Mutating a minibinder against a Streptomyces PadR family regulator

The site on this PadR family transcriptional regulator poses a mixed chemical problem. Aromatic rings lie among positively charged arginines and exposed glycine backbone, so a binder must cover nonpolar surface without stranding polar groups. All structures and binding effects described here are computed predictions, not measurements.

Target sequence: MTTEATDEEPPAAWLRGVIELAAAAVLAEGDRHGYAVAQRLNEAGFGRLRGGVLYPVLARLESEGVLSSTWAAGEGGPGRKVYTLTADGERWLASQNARWGRFAARMDQLLSSTVEEGRTR

Starting binder, 89 residues: DEFLQEIIPYFDEAQFQMVWEMADYLEENHPEQLDQFKRDIRQLVRDTGNRATYRELMRFLRRNYRDELEGLRRESADNPYIQALFALQ

Predicted complex (target, then binder):
């Protein structure tokens, strides 16, 4: 294996499929600049995201109206671009959350059925 | 993680993004250089505080990490976000 995720990180292919949903979910917790989104995702167990992967996702979500951004002035220090989940973004996230719930339940059922055939529980 | 968090107060958004991209590129492609890169950036911060400009950061990178910086640019040719960082004055 070339570059390996640890046992505790999700497969990269799974992360690629959910990164928009995950980023929006983080921003539902509160406004953040881009690096803070990456930090929060790492804290949630998604591993260390690269800026080159995350920033295009944030830009795409902004172009679609899910996010907006402003420049927050730093106190005597540098300014930062701060992302906010919009009202449309809140509705989009709620819809995606419901869809995720159904998707996850179906996966659980498939995986449990495989295990059920081999178990006594 | 600690490195990027340590330097975040000293760089504007563009400087920070460029340092982040360089650190990721070195970690993936030249991991033996990553610790020295972190030391060099820390030294730049000690020497300049929050007064370094993006142009000064890029001059430092072109002087000390020329091939690696060019490698990042080429590897990221399809990433307009990263290409925009290189286009800043």
């Amino acid at each position: 294996m070339t570059t390996e995720a640890t046992d505790e990180e999700p497969p990269a292919a799974w992360l690629r499929g959910v990164i928009e949903l995950a980023a929006a979910a983080v921003l539902a917790e509160g406004d953040r600049h881009g690096y803070a989104v990456a930090q929060r995702l790492n804290e949630a167990g998604f591993g260390r995201l690269r800026g080159g992967v995350l920033y295009p996702v944030l830009a795409r979500l902004e172009s679609e109206g899910v996010l907006s951004s402003t420049w927050a002035a730093g106190e005597g220090g540098p300014g930062r671009k701060v992302y906010t989940l919009t009202a449309d973004g809140e509705r989009w996230l709620a819809s995606q959350n419901a869809r995720w719930g159904r998707f996850a339940a179906r996966m659980d059922q498939l995986l449990s059925s495989t295990v059920e055939e081999g178990r006594t529980r | 993680d600690e490195f990027l968090q340590e330097i975040i107060p000293y760089f504007d958004e563009a400087q920070f993004q460029m340092v982040w991209e360089m650190a990721d590129y070195l970690e993936e492609n030249h991991p033996e250089q990553l610790d020295q890169f972190k030391r060099d950036i820390r030294q730049l911060v000690r020497d300049t505080g929050n007064r370094a400009t993006y142009r000064e950061l890029m001059r430092f990178l072109r002087r000390n990490y020329r091939d690696e910086l060019e490698g990042l640019r080429r590897e990221s040719a399809d990433n307009p976000y990263i290409q925009a960082l290189f286009a800043l004055q």

Every mutation is in the binder, and each trial is made from and compared with the best design so far.

1. With p.Phe16Leu and p.Glu21Thr, predicted binding is reduced. Phe16 lies against target Tyr35, whereas leucine only grazes target Tyr55. Threonine loses Glu21's hydrogen bond to the target's Gly52 backbone. Either loss in helix 2 could be responsible, and both mutations are dropped.

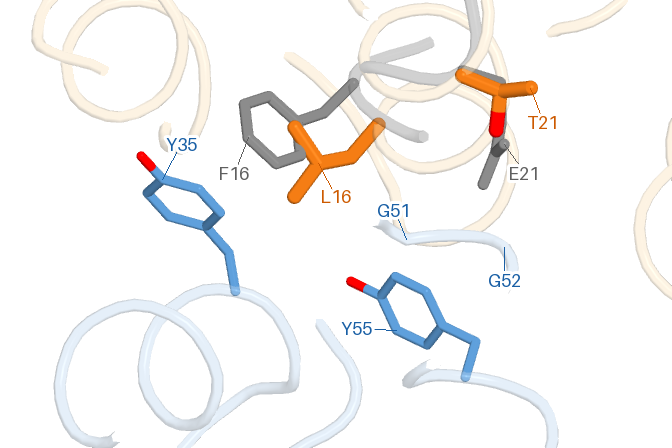
Mutations p.Phe16Leu and p.Glu21Thr near target Tyr35, Gly52 and Tyr55, with old side chains gray, new ones orange and target residues blue. Here and below, any dashes link polar atoms that lie close in one sampled model; the description keeps to bonds found in a majority of the models.

2. The pair p.Pro9Tyr and p.Asp24Arg is predicted to be very damaging, leaving no reliable bound structure. Pro9 has little target contact, but Asp24 forms a salt bridge with target Arg48 and rests on Arg50. A positive charge there plausibly repels both, although the tyrosine may contribute.

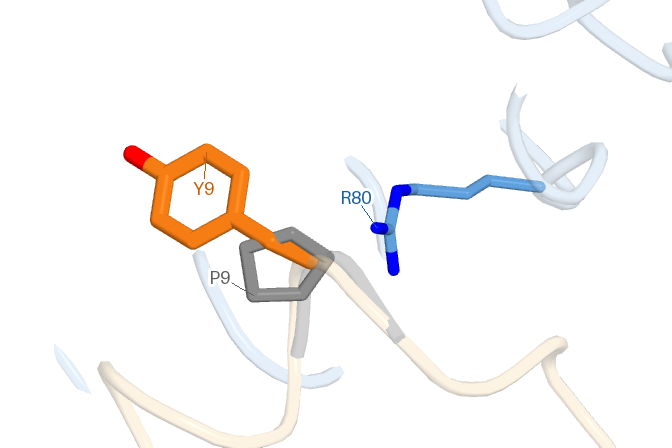
Mutation p.Pro9Tyr, overlaid on the earlier design's pose, near target Arg80.

3. Combining p.Trp20Arg with p.Glu28Asp gives much lower predicted affinity and an uncertain placement. Trp20 covers target Tyr35, Ala38, Arg50, Gly51 and Tyr55, a surface that a flexible cation seems ill suited to fill. Aspartate may also be too short to keep Glu28's salt bridge to target Arg50.

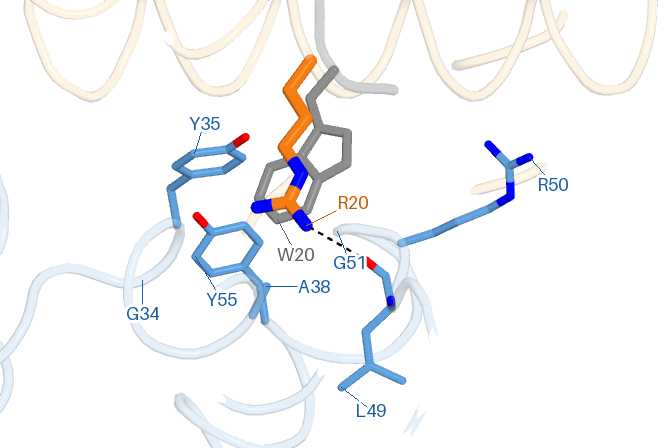
Mutation p.Trp20Arg among target Tyr35, Ala38, Arg50, Gly51 and Tyr55.

4. For p.Leu4Ser with p.Gln5Met, the predicted effect is negative, and the binder cannot be placed with confidence. In helix 1, Leu4 touches target Tyr35 and Gln5 hydrogen-bonds to target Gln39. Serine offers less nonpolar surface and methionine lacks the amide, so either could matter.

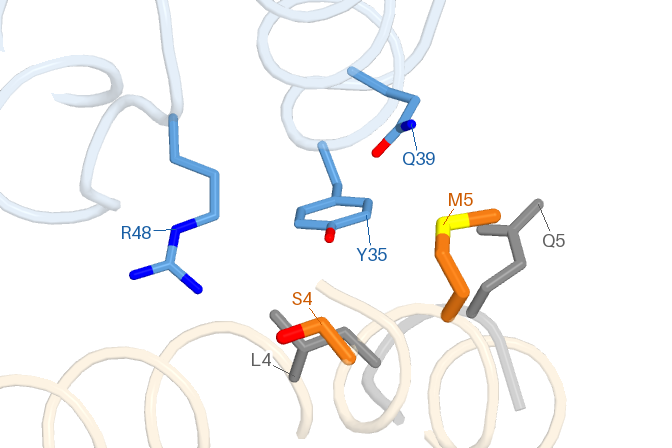
Mutations p.Leu4Ser and p.Gln5Met near target Tyr35, Gln39 and Arg48.

5. Predicted binding is improved by p.Asp12Ser with p.Ala52Gln. Both sit in loops: position 12 brushes target Pro78 and now Arg80, while position 52 has no stable contact before or after. These contacts do not explain the gain. Both mutations are carried forward.

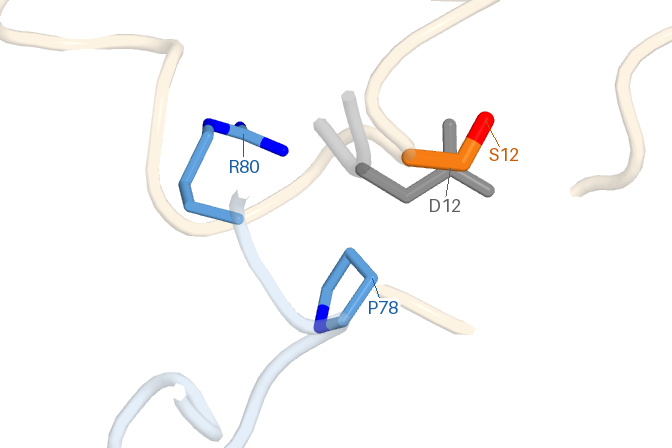
Mutation p.Asp12Ser beside target Pro78 and Arg80.

6. The variant with p.Glu13Met and p.Glu75Asp scores far below the best design so far, with no dependable pose. Glu13 hydrogen-bonds to target Tyr55, lies on Trp71 and pairs with Arg80, while Glu75 only skims target Arg50. Losing the carboxylate at position 13 is the likelier cause.

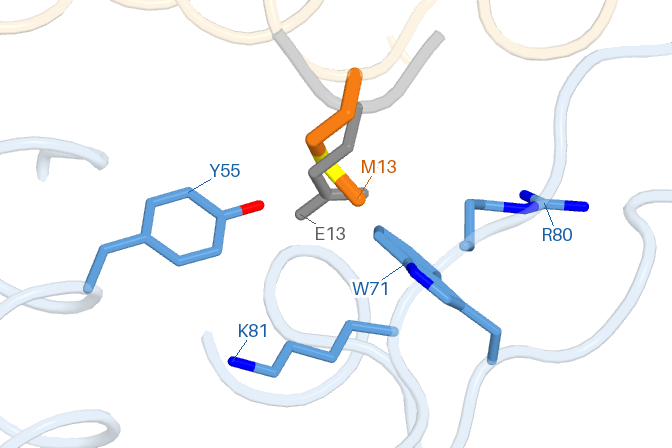
Mutation p.Glu13Met among target Tyr55, Trp71, Arg80 and Lys81.

7. Mutation p.Tyr10Trp lowers predicted affinity. Either ring in helix 1 only grazes target Pro78. Elsewhere, binder Glu21 and Glu75 gain salt bridges to target Arg50, but Glu13 loses target Tyr55 and Trp71, suggesting that the larger ring shifts the interface unfavorably.

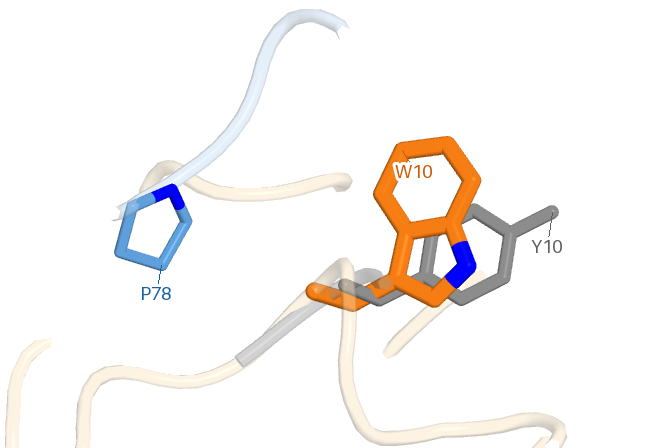
Mutation p.Tyr10Trp beside target Pro78.

8. On its own, p.Phe16Tyr is predicted to be severely damaging, and no trustworthy complex emerges. The only addition is a hydroxyl on the ring that meets target Tyr35. It may lack room, or be buried without a hydrogen-bond partner.

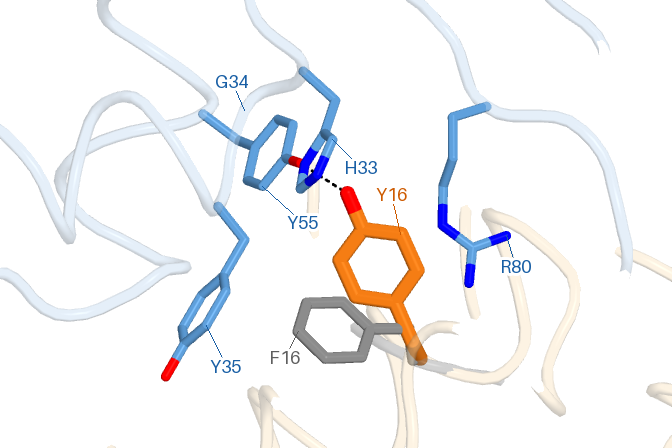
Mutation p.Phe16Tyr near target His33, Tyr35, Tyr55 and Arg80.

9. With p.Pro9Arg, predicted binding is essentially unchanged. Proline brushes target Gly77, Pro78 and Arg80, and arginine makes no lasting contact, so this side chain appears to contribute little. That points toward position 24 as the problem in trial 2. Pro9 stays.

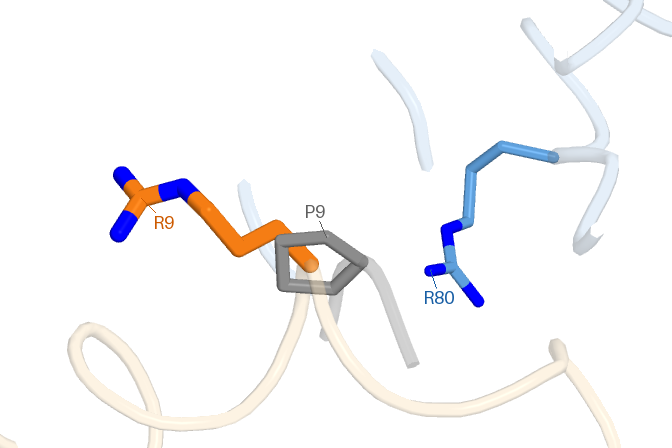
Mutation p.Pro9Arg near target Arg80.

10. Together, p.Phe16Tyr and p.Glu27Lys have a strongly negative predicted effect, leaving the pose unresolved. Lysine reverses the charge that pairs Glu27 with target Arg48. However, Tyr16 alone already gives a large drop, so the cost of the lysine is unknown.

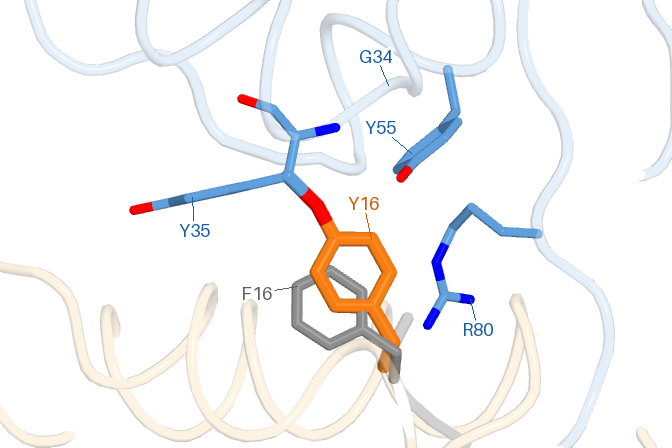
Mutation p.Phe16Tyr near target Gly34, Tyr35, Tyr55 and Arg80.

11. Predicted affinity is lower with p.Asp24Glu. In the best design so far, Asp24 rests on target Arg50; glutamate keeps that contact and reaches target Arg48, while binder Glu75 gains a salt bridge to Arg50. The added ion pairs leave the decline unexplained.

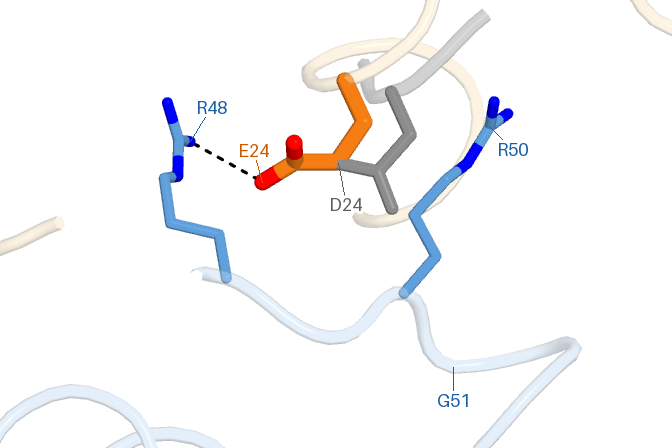
Mutation p.Asp24Glu beside target Arg48, Arg50 and Gly51.

12. Mutations p.Gln5Arg and p.Phe16Ala greatly reduce predicted binding, and the docking becomes uncertain. Gln5 now sits only lightly against target Tyr35 and Gln39, whereas alanine removes a whole ring from Tyr35. The resulting gap is a plausible cause, though arginine's share is untested.

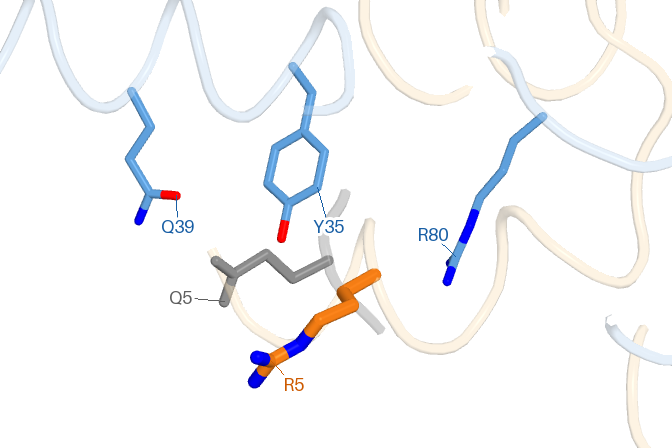
Mutation p.Gln5Arg near target Tyr35, Gln39 and Arg80.

13. The combination of p.Phe11Leu and p.Glu21Asn is predicted to be advantageous. Loop residue 11 keeps its backbone hydrogen bond to target Arg80, and Asn21 preserves the bond to the target's Gly52 backbone with a neutral amide. Binder Tyr81 trades target Gly52 and Tyr55 for Ala59, and Glu13 loses its bond to Tyr55. Neither mutation can be credited alone, and both are kept.

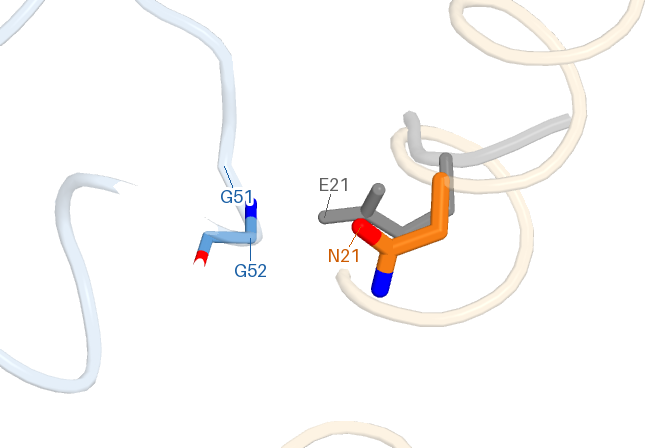
Mutation p.Glu21Asn beside target Gly51 and Gly52.

14. The p.Asn79Ser variant scores above the best design so far. This loop position gives up its hydrogen bond to the target's Gly52 backbone, but binder Tyr81 returns to target Gly52 and Tyr55, and Glu13 gains a bond to the target's Lys81 backbone. The smaller side chain may let the binder seat better. Ser79 is carried forward.

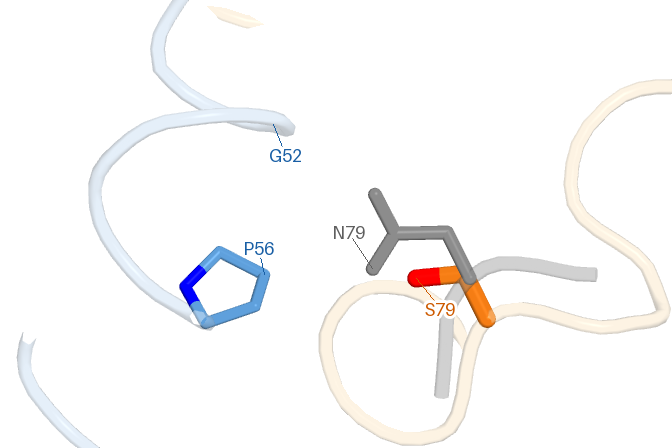
Mutation p.Asn79Ser near target Gly52 and Pro56.

15. Predicted affinity is far lower with p.Arg66Pro and p.Tyr81Thr. Tyr81, in helix 6, spans target Gly52, Tyr55 and Pro56, and the smaller threonine misses Gly52. Position 66 makes no steady target contact, but proline could disrupt binder helix 5.

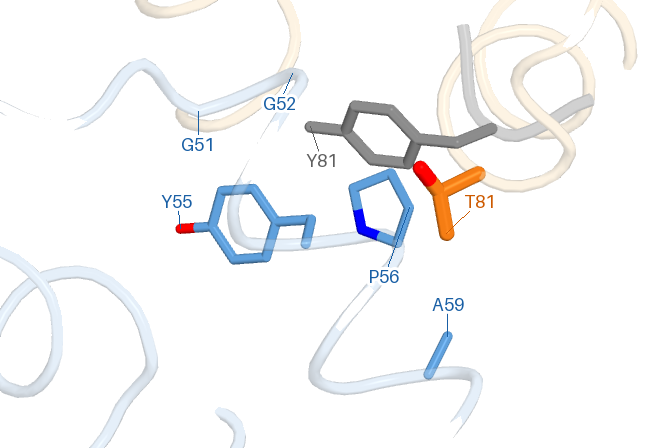
Mutation p.Tyr81Thr near target Gly52, Tyr55 and Pro56.

16. For p.Arg51Asn with p.Tyr81Thr, the predicted effect is negative. Binder loop position 51 stays out of contact, Thr81 again misses target Gly52, and Glu13 loses its bond to the target's Lys81 backbone. The repeated decline implicates threonine, while the steeper one in trial 15 suggests an extra cost from proline.

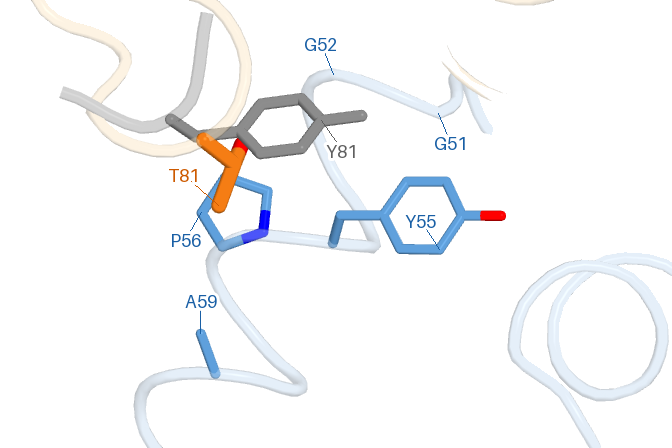
Mutation p.Tyr81Thr with target Gly51, Gly52, Tyr55, Pro56 and Ala59.

17. Mutation p.Ile8Glu is predicted to be tolerated, with no clear change. Glutamate in helix 1 keeps the contact with target Tyr35 and the backbone hydrogen bond to target Arg80, replacing nonpolar packing on Arg80 with a salt bridge. The exchange seems roughly even, and Ile8 stays.

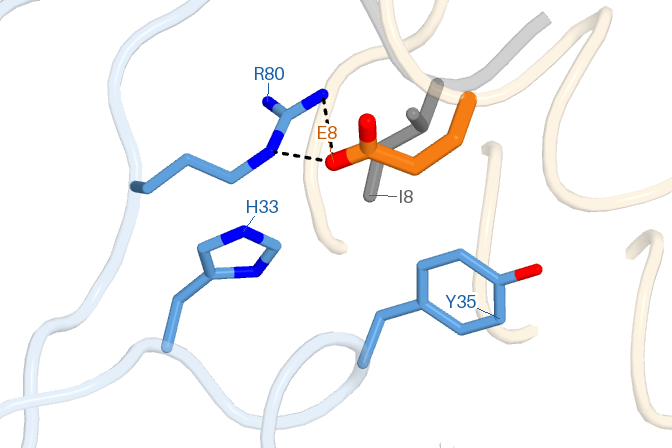
Mutation p.Ile8Glu near target His33, Tyr35 and Arg80.

18. With p.Glu13Val, predicted binding is sharply reduced. Valine still touches target Trp71 but loses the salt bridge to Arg80, the backbone hydrogen bond to Lys81 and the packing on both. This single mutation supports the inference from trial 6 that the position needs a carboxylate with reach.

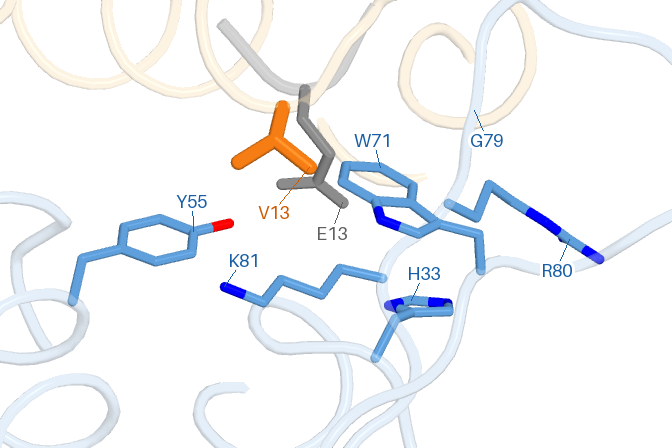
Mutation p.Glu13Val among target Tyr55, Trp71, Arg80 and Lys81.

The best design overall comes from trial 14 and carries p.Phe11Leu, p.Asp12Ser, p.Glu21Asn, p.Ala52Gln and p.Asn79Ser. Its predicted binding is greatly improved over the start, and its interface is modelled with confidence.

Final binder: DEFLQEIIPYLSEAQFQMVWNMADYLEENHPEQLDQFKRDIRQLVRDTGNRQTYRELMRFLRRNYRDELEGLRRESADSPYIQALFALQ

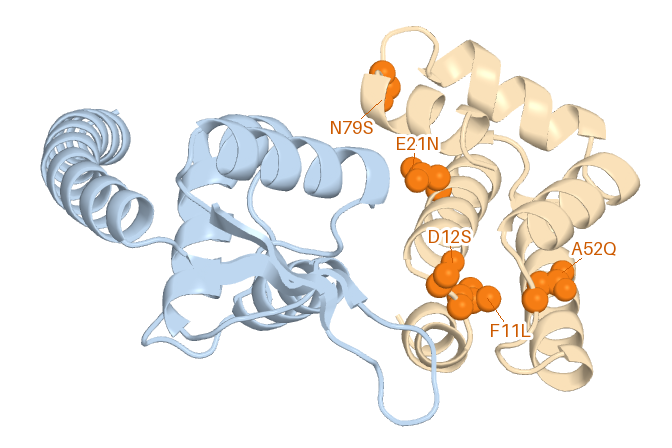
The whole final complex, with the target pale blue, the binder pale orange and side chains that differ from the start as orange spheres.

The predictions favor nonpolar cover for the target's tyrosines and acidic partners for its arginines. The clearest preferences are binder Phe16 against target Tyr35 and binder Glu13 against target Trp71, Arg80 and Lys81. Paired mutations also support a broad ring at Trp20, Tyr81 over target Gly52, Tyr55 and Pro56, and Leu4 with Gln5 beside target Tyr35 and Gln39.

Binder Asp24, Glu27 and Glu28 face target Arg48 and Arg50, with aspartate preferred to glutamate at 24. Near target Gly52, the favored arrangement is a hydrogen-bonding Asn21 and a small Ser79. Binder positions 8 and 9 are more permissive.

The predictions argue against a hydroxyl on the ring at 16, a nonpolar residue at 13, tryptophan at 10 and, less directly, shrinking the interface aromatics or placing positive charge opposite target Arg48 and Arg50. An extra salt bridge does not by itself improve predicted binding.